# Fitting a nanobody to a charged helical surface

How does a binder hold a surface where charged side chains surround a few hydrophobic ones? Burying a charge costs hydration unless a polar partner replaces the water, while hydrophobic groups need a close fit. Our target, a putative pterin-4-alpha-carbinolamine dehydratase from Gammaproteobacteria, poses both problems.

Target sequence: MCNRMDQQEIEKQLQVLNSKINNKWLLSNDRIKKEFKFRDFNEALNFMVRVGRHAEDLDHHPDWCNVYDIVSIELTTHSAKGITELDLSLASRIEEESILARP

Starting nanobody (VHH): QVQLVESGGGLVQAGGSLRLSCAASGYTSDFEWMGWFRQAPGKEREGVAAMSGVGDRPLYADSVKGRFTISRDKGKNTVYLQMDSLKPEDTATYYCAAETVRSQSPFSRQWGQGTQVTVSS

Predicted starting complex, target first:
Amino acid sequence: MCNRMDQQEIEKQLQVLNSKINNKWLLSNDRIKKEFKFRDFNEALNFMVRVGRHAEDLDHHPDWCNVYDIVSIELTTHSAKGITELDLSLASRIEEESILARP
Amino acid sequence: QVQLVESGGGLVQAGGSLRLSCAASGYTSDFEWMGWFRQAPGKEREGVAAMSGVGDRPLYADSVKGRFTISRDKGKNTVYLQMDSLKPEDTATYYCAAETVRSQSPFSRQWGQGTQVTVSS
């Protein structure tokens, strides 16, 4: 179980993640947030299933929703009342899964 | 300009193996990811495998997991796809693809010209 990160640490680690990707995660209200768009509903659903496997492996789950070809994801650690390293770890796995989900 | 050149495609009987290579040149920054996609006649292009710079781990489509292995030569920006236990349904044009990391530029995915893999019964 990871401890809550302070604001400067969050911004630093988020910047490291964002420096490795073209479409960035946004920090807002003790959450990191990103929206993913897919070719159709089936690709969005398959992406969510694959991310779900990582969430189970980490025992850390996203706050997310799906509307047709869009998946909106928010990450936070409720027990820490803020962002922890688990949120950034899951974000990294989400980014990896998005690569193949968008042929 | 980033350029991706695939090699290693060919004709092989079911149950056989092939190794695809993709060499990158012309890059000036790290890759966000490098990977393989394929398109069979009459079908939409689909993802096969990738190596991500974010998590530094291999990713596979469910249809190829356990049969295909992606790897990267750390001295070169060359990515490989070892394809074992090939099936006729693996027949496709295989494309190498990659994206570089850019802080201010529009995203751009680069594609190779493709290499044909044909798996006969």
């Amino acid at each position: 179980m990871c401890n809550r990160m302070d604001q400067q640490e969050i911004e630093k680690q988020l910047q490291v993640l964002n420096s490795k990707i073209n479409n960035k995660w946004l920090l807002s209200n003790d959450r990191i947030k990103k929206e993913f768009k897919f070719r159709d509903f089936n690709e969005a659903l398959n992406f969510m299933v694959r991310v779900g496997r990582h969430a189970e492996d980490l025992d850390h789950h996203p706050d997310w929703c799906n509307v047709y070809d869009i998946v909106s994801i928010e990450l936070t650690t409720h027990s820490a009342k803020g962002i922890t390293e688990l949120d950034l770890s899951l974000a990294s796995r989400i980014e990896e899964e998005s690569i193949l989900a968008r042929p | 300009q980033v350029q991706l050149v695939e090699s290693g495609g060919g004709l092989v009987q079911a149950g056989g193996s092939l190794r695809l290579s993709c060499a990158a040149s012309g890059y000036t920054s790290d890759f966000e990811w490098m990977g393989w996609f394929r398109q069979a006649p009459g079908k939409e292009r689909e993802g096969v495998a990738a190596m991500s710079g974010v998590g530094d781990r291999p990713l596979y489509a469910d249809s190829v997991k356990g049969r295909f292995t992606i790897s990267r030569d750390k001295g070169k920006n060359t990515v490989y796809l070892q394809m074992d236990s090939l099936k006729p349904e693996d027949t496709a044009t295989y494309y190498c693809a990659a994206e570089t990391v850019r802080s201010q530029s529009p995203f751009s995915r680069q594609w190779g010209q493709g290499t044909q893999v044909t798996v006969s019964s």

All structures and binding outcomes here come from computation, with nothing measured. Numbering runs sequentially along each chain, and residues belong to the binder unless labelled as the target's.

Initially, CDR1 meets target I21, N22 and I99, CDR2 lies along the helix bearing target E96 and L100, and CDR3 reaches target K20 and R102. Framework carboxylates pair with target R39, R50 and R53. We compare each variant with the working design, the best one so far.

## CDR3 beside target N22

The way I see it, T100N is a non-event for predicted binding. This CDR3 threonine only grazes target N22, whereas asparagine forms a backbone hydrogen bond with it. Elsewhere, F37 gains packing on target L100 while S52 loses it on target E96, so the effects may cancel. We keep T100.

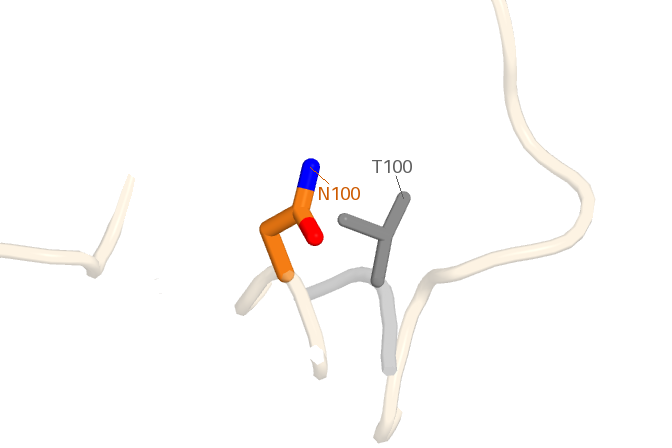
T100N, with the old side chain gray and the new one orange; target residues, blue in close-ups, are too distant to appear here. The close-ups each come from a single predicted structure, whose polar contacts are dashed; the description keeps to bonds found in a majority of the models.

## CDR2 opposite target E96

Let's talk about R57Q. It leaves predicted binding about the same. The CDR2 arginine packs against target E96 and forms a salt bridge, while glutamine scarcely reaches it. Perhaps the bridge earns little more than it costs in lost hydration. R57 stays.

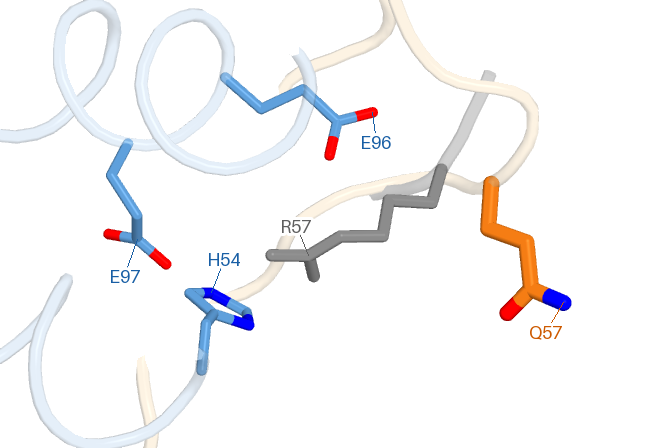
R57Q beside target H54, E96 and E97.

With R57T, the modelled grip on the target is about the same. Threonine replaces the packing and salt bridge with a hydrogen bond to target E96, suggesting that a neutral polar partner suffices. The working design is unchanged.

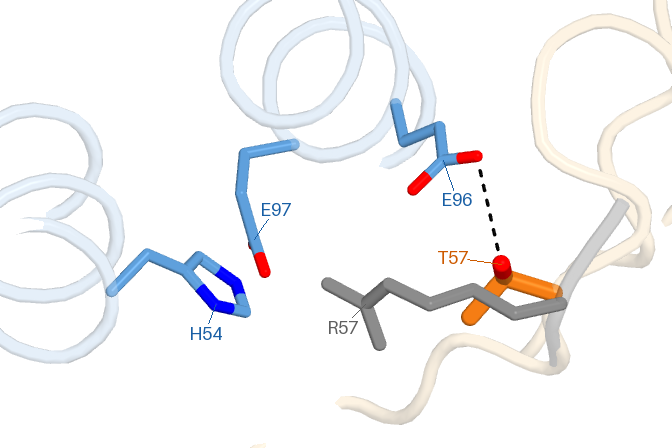
R57T beside target H54, E96 and E97.

Evaluated together, R57K and F107L are predicted to bind about as strongly as the working design. Lysine preserves the packing and salt bridge with target E96, although S52 and G55 lose their contacts there. At CDR3 position 107, neither side chain has a steady partner in this pose. Neither change is retained.

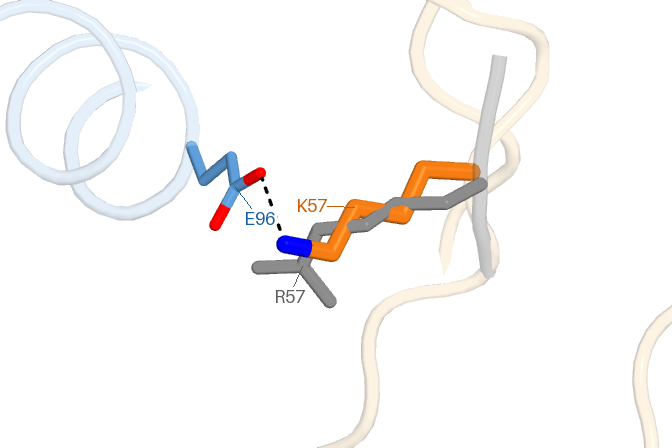
R57K near target E96, with the old binder laid onto the new pose.

## CDR1 and CDR2 around target I99

W33F leaves the nanobody a stronger predicted binder. Both rings at this CDR1 position rest against target I99, and A50 and S52 actually lose packing. The smaller ring may fit more comfortably, but the contacts alone do not explain the gain. F33 enters the working design.

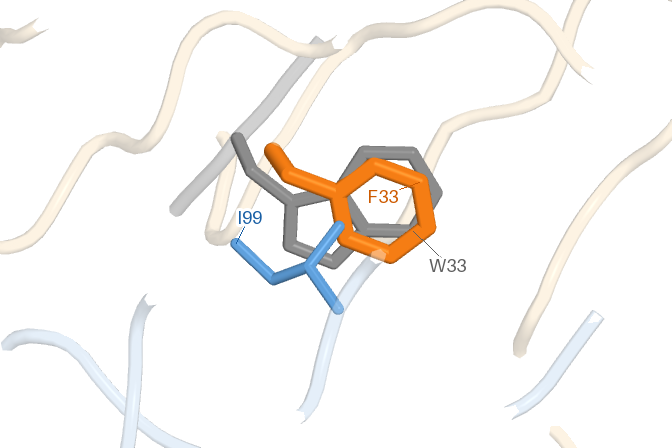
W33F against target I99.

Under F33L, computed affinity falls sharply. Leucine still meets target I99, but neighbouring E32 loses its packing on target I21 and its hydrogen bond to target N22. A flat hydrophobic ring may support this loop in a way that a branched chain cannot. We keep F33.

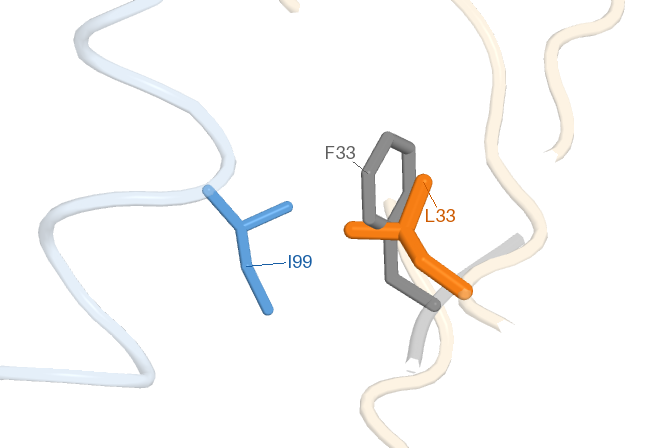
F33L against target I99.

As I read the prediction, S52F is a gain for binding. The small CDR2 serine only brushes target E96 and I99, whereas phenylalanine packs against both. It plausibly fills a gap, since even glutamate offers methylene groups for a ring to cover.

The pose also shifts: E32 leaves target I21 and N22 for target K20 and escapes the like charge of target E95, while L59 gains packing on target E97 and L100. F52 is carried forward.

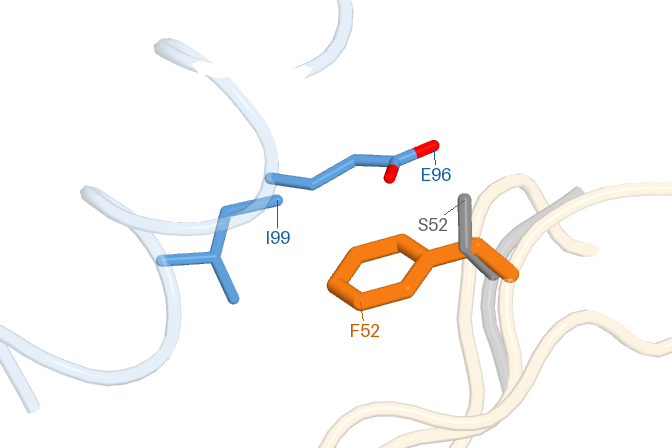
S52F near target E96 and I99, with the old binder laid onto the new pose.

## The prolines of CDR2 and CDR3

Let's turn to P106L. It badly hurts predicted binding. The CDR3 proline lightly touches target N22, but leucine finds no steady contact. Next door, F107, which engages the target in the working design, loses its packing on target K20 and its backbone hydrogen bond to target N22. Proline restricts the backbone and may help position the loop in this background. The change is set aside.

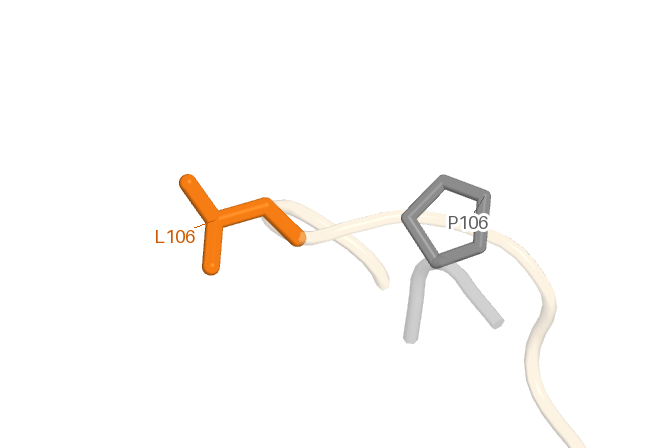
P106L, with the old binder laid onto the new pose and no target residue near enough to draw.

With P58T and P106L together, the binder is predicted to grip better. L106 now packs against target N22, which proline only grazed, while L59 loses contact with target L100. CDR2 position 58 has no steady target contact before or after.

Since P106L alone fares badly, P58T appears to alter its effect indirectly, perhaps through the seating of the binder. P58T is never tested alone, so the gain belongs to the pair, and we keep both.

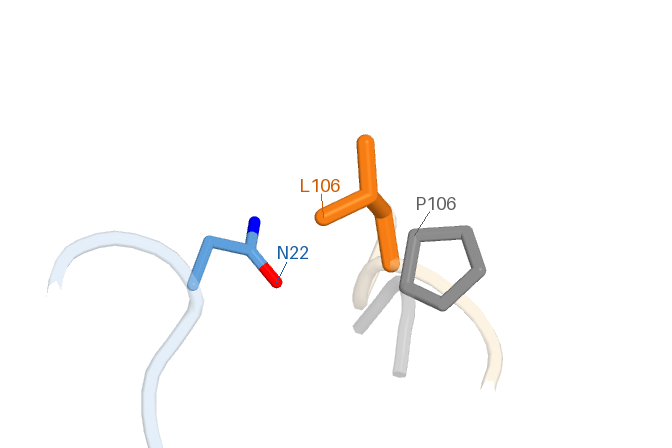
P106L beside target N22.

## The flanks of CDR2 and CDR1

On evaluation, the V54I variant is expected to bind about as strongly as the working design. Neither residue at this CDR2 position holds a contact in the current pose, so the extra carbon probably has nothing to cover. V54 remains.

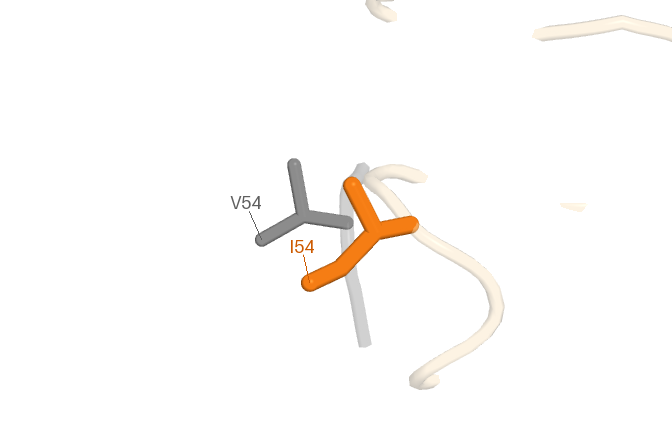
V54I, with no target residue near enough to draw.

E32Y leaves an about equally good binder in the model. Glutamate packs against target K20, and tyrosine reaches target I99 as well. However, F107 loses packing on target K20 and I21 and its backbone hydrogen bond to target N22, which may offset the addition. We keep E32.

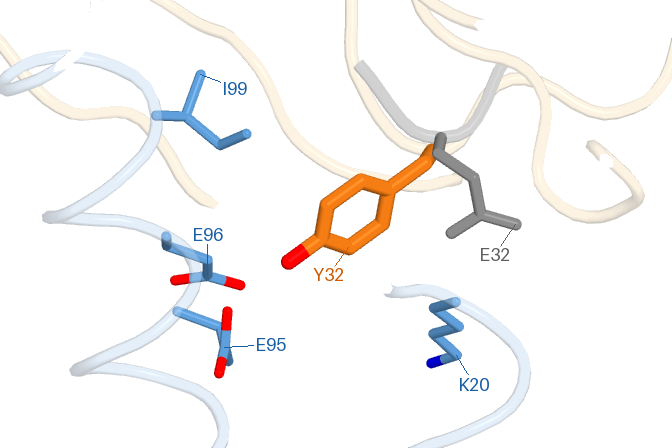
E32Y among target K20, E95, E96 and I99.

## Along the helix at target E96, E97 and I99

Under F33W plus F52N, predicted affinity drops steeply. Both phenylalanines previously met target I99, with F52 also covering target E96. The variant cannot be placed reliably on the target, so we can neither describe new contacts nor divide the blame. Both changes are discarded.

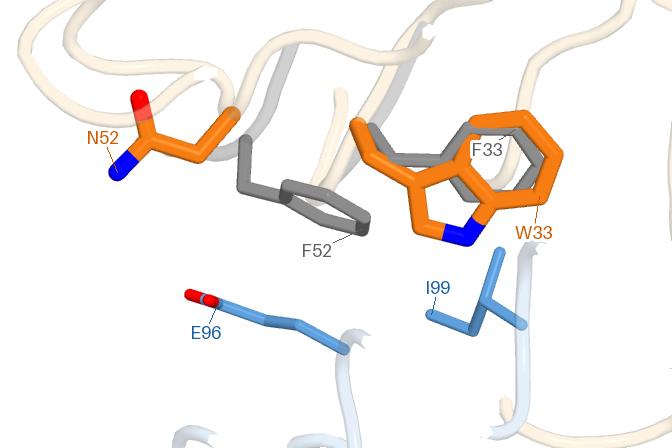
F33W and F52N near target E96 and I99, with the variant laid onto the earlier design's pose.

I read F52Y as a large loss for predicted binding. Phenylalanine's packing on target E96 and I99 gives way to an uncertain complex. Tyrosine adds only a hydroxyl, which may lack room or a hydrogen-bonding partner here. F52 stays.

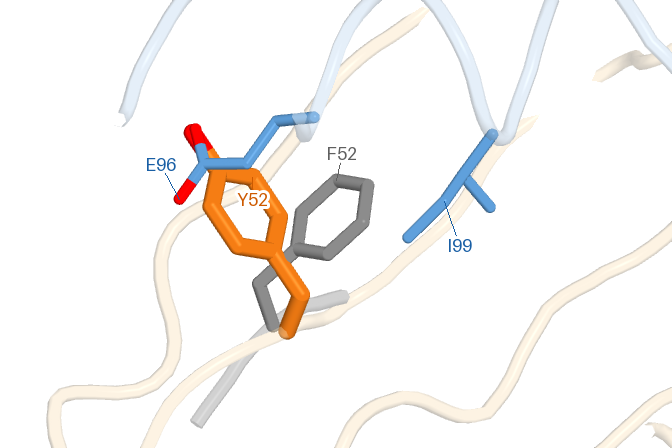
F52Y near target E96 and I99, with the variant laid onto the earlier design's pose.

Consider L59F. It severely hurts computed binding. The CDR2 leucine lies against target E96 and E97, but with phenylalanine no dependable arrangement emerges. The larger, rigid ring may crowd the helix. We retain L59.

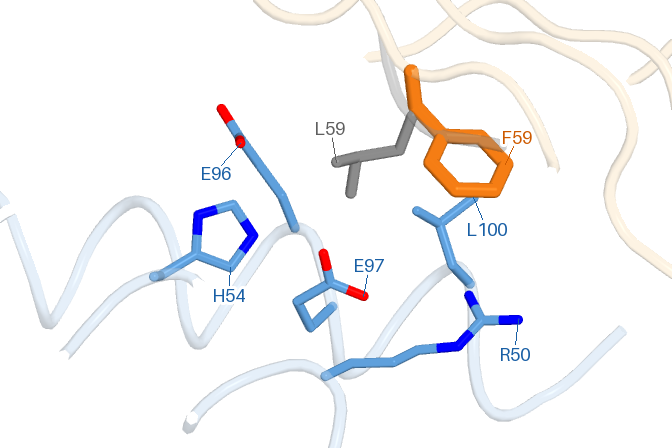
L59F among target R50, H54, E96, E97 and L100.

With F33H, the expected grip is far worse. Phenylalanine packs against target I99, whereas the histidine variant has no trustworthy placement. Histidine is aromatic but smaller and more polar, probably a poor match for isoleucine. F33 remains.

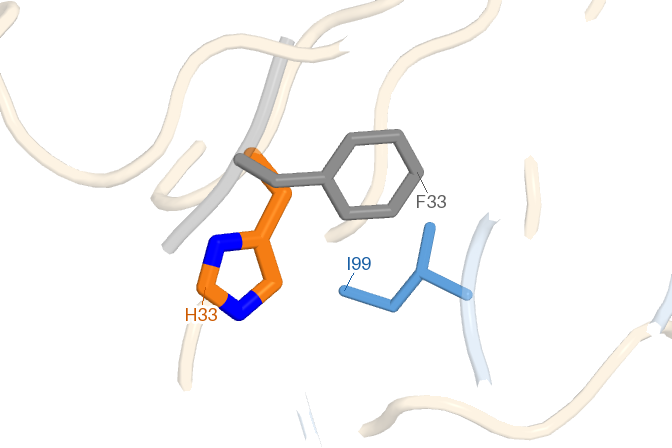
F33H beside target I99.

Once evaluated, L59V is predicted to bind much more weakly than the working design. Valine touches target L100 instead of target E96 and E97. Nearby, Y60 loses its backbone hydrogen bond to target R50, and D62 its salt bridge to target R53. Taken with L59F, this suggests a narrow tolerance for size and shape, and leucine stays.

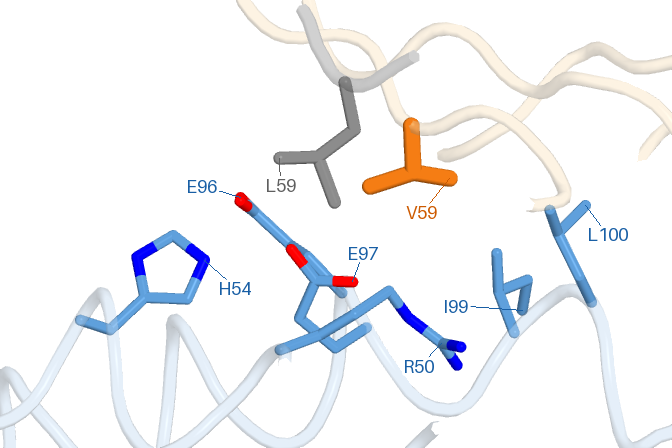
L59V among target R50, H54, E96, E97, I99 and L100.

F52R leaves a far weaker predicted binder. Arginine could in principle pair with target E96, yet it only skims that residue and target I99, where phenylalanine packed against both. L59 also loses target E97. An opposite charge seems no substitute for a fitted nonpolar ring, and we keep F52.

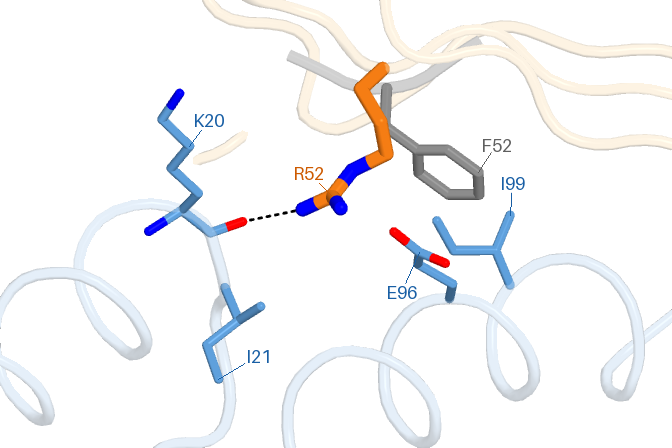
F52R near target K20, I21, E96 and I99, with the old binder laid onto the new pose.

## Around target K20

Under F107G, modelled affinity goes down. F107 spreads across target S19, K20, I21 and N22, with a backbone hydrogen bond to the last. Glycine keeps none of these contacts, presumably because it removes the packing surface and loosens the backbone. F107 is retained.

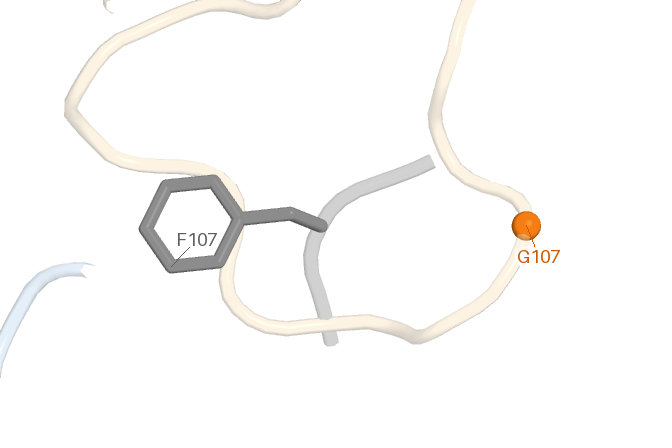
F107G, with the old binder laid onto the new pose and no target residue near enough to draw.

The way I see it, E32L is a loss for predicted binding. Leucine packs against target K20 as glutamate does, but L106 loses its contact with target N22. Since tyrosine is tolerated here, a polar tip may suit the lysine's surroundings, although no salt bridge or hydrogen bond confirms this. E32 stays.

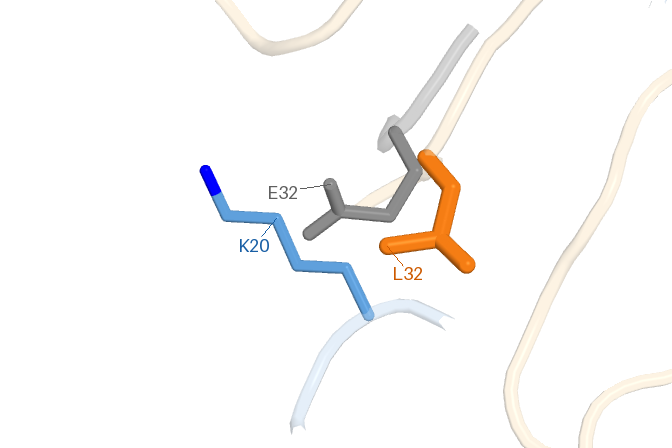
E32L beside target K20.

## The whole interface

The best design overall carries W33F, S52F, P58T and P106L. It is predicted to bind far better than the starting nanobody, with moderate confidence in the modelled interface.

Final sequence: QVQLVESGGGLVQAGGSLRLSCAASGYTSDFEFMGWFRQAPGKEREGVAAMFGVGDRTLYADSVKGRFTISRDKGKNTVYLQMDSLKPEDTATYYCAAETVRSQSLFSRQWGQGTQVTVSS

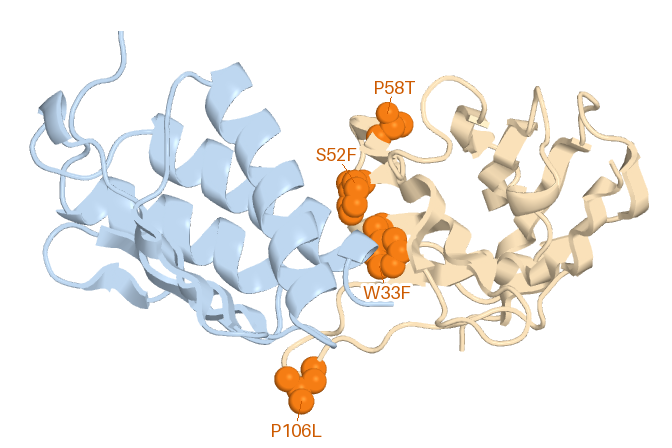
The final complex, with the target pale blue, the binder pale orange and side chains that differ from the start shown as orange spheres.

The predictions favor closely fitted hydrophobic side chains on this charged surface: phenylalanine at 33 against target I99, phenylalanine at 52 across target E96 and I99, and leucine at 59 against target E96 and E97. In CDR3, they favor F107 covering target S19 through N22, with L106 beside it when T58 is also present.

Polar contacts complete the interface. E44 pairs with target R39, and D62 with target R50 and R53, though neither is varied. Position 32 accepts glutamate or tyrosine, and position 57 tolerates several polar side chains, at least in the starting design.

The changes to avoid, by these predictions, are polar or charged groups at 52, leucine or histidine at 33, a bulkier or shorter side chain at 59, leucine at 32, glycine at 107, and P106L on its own.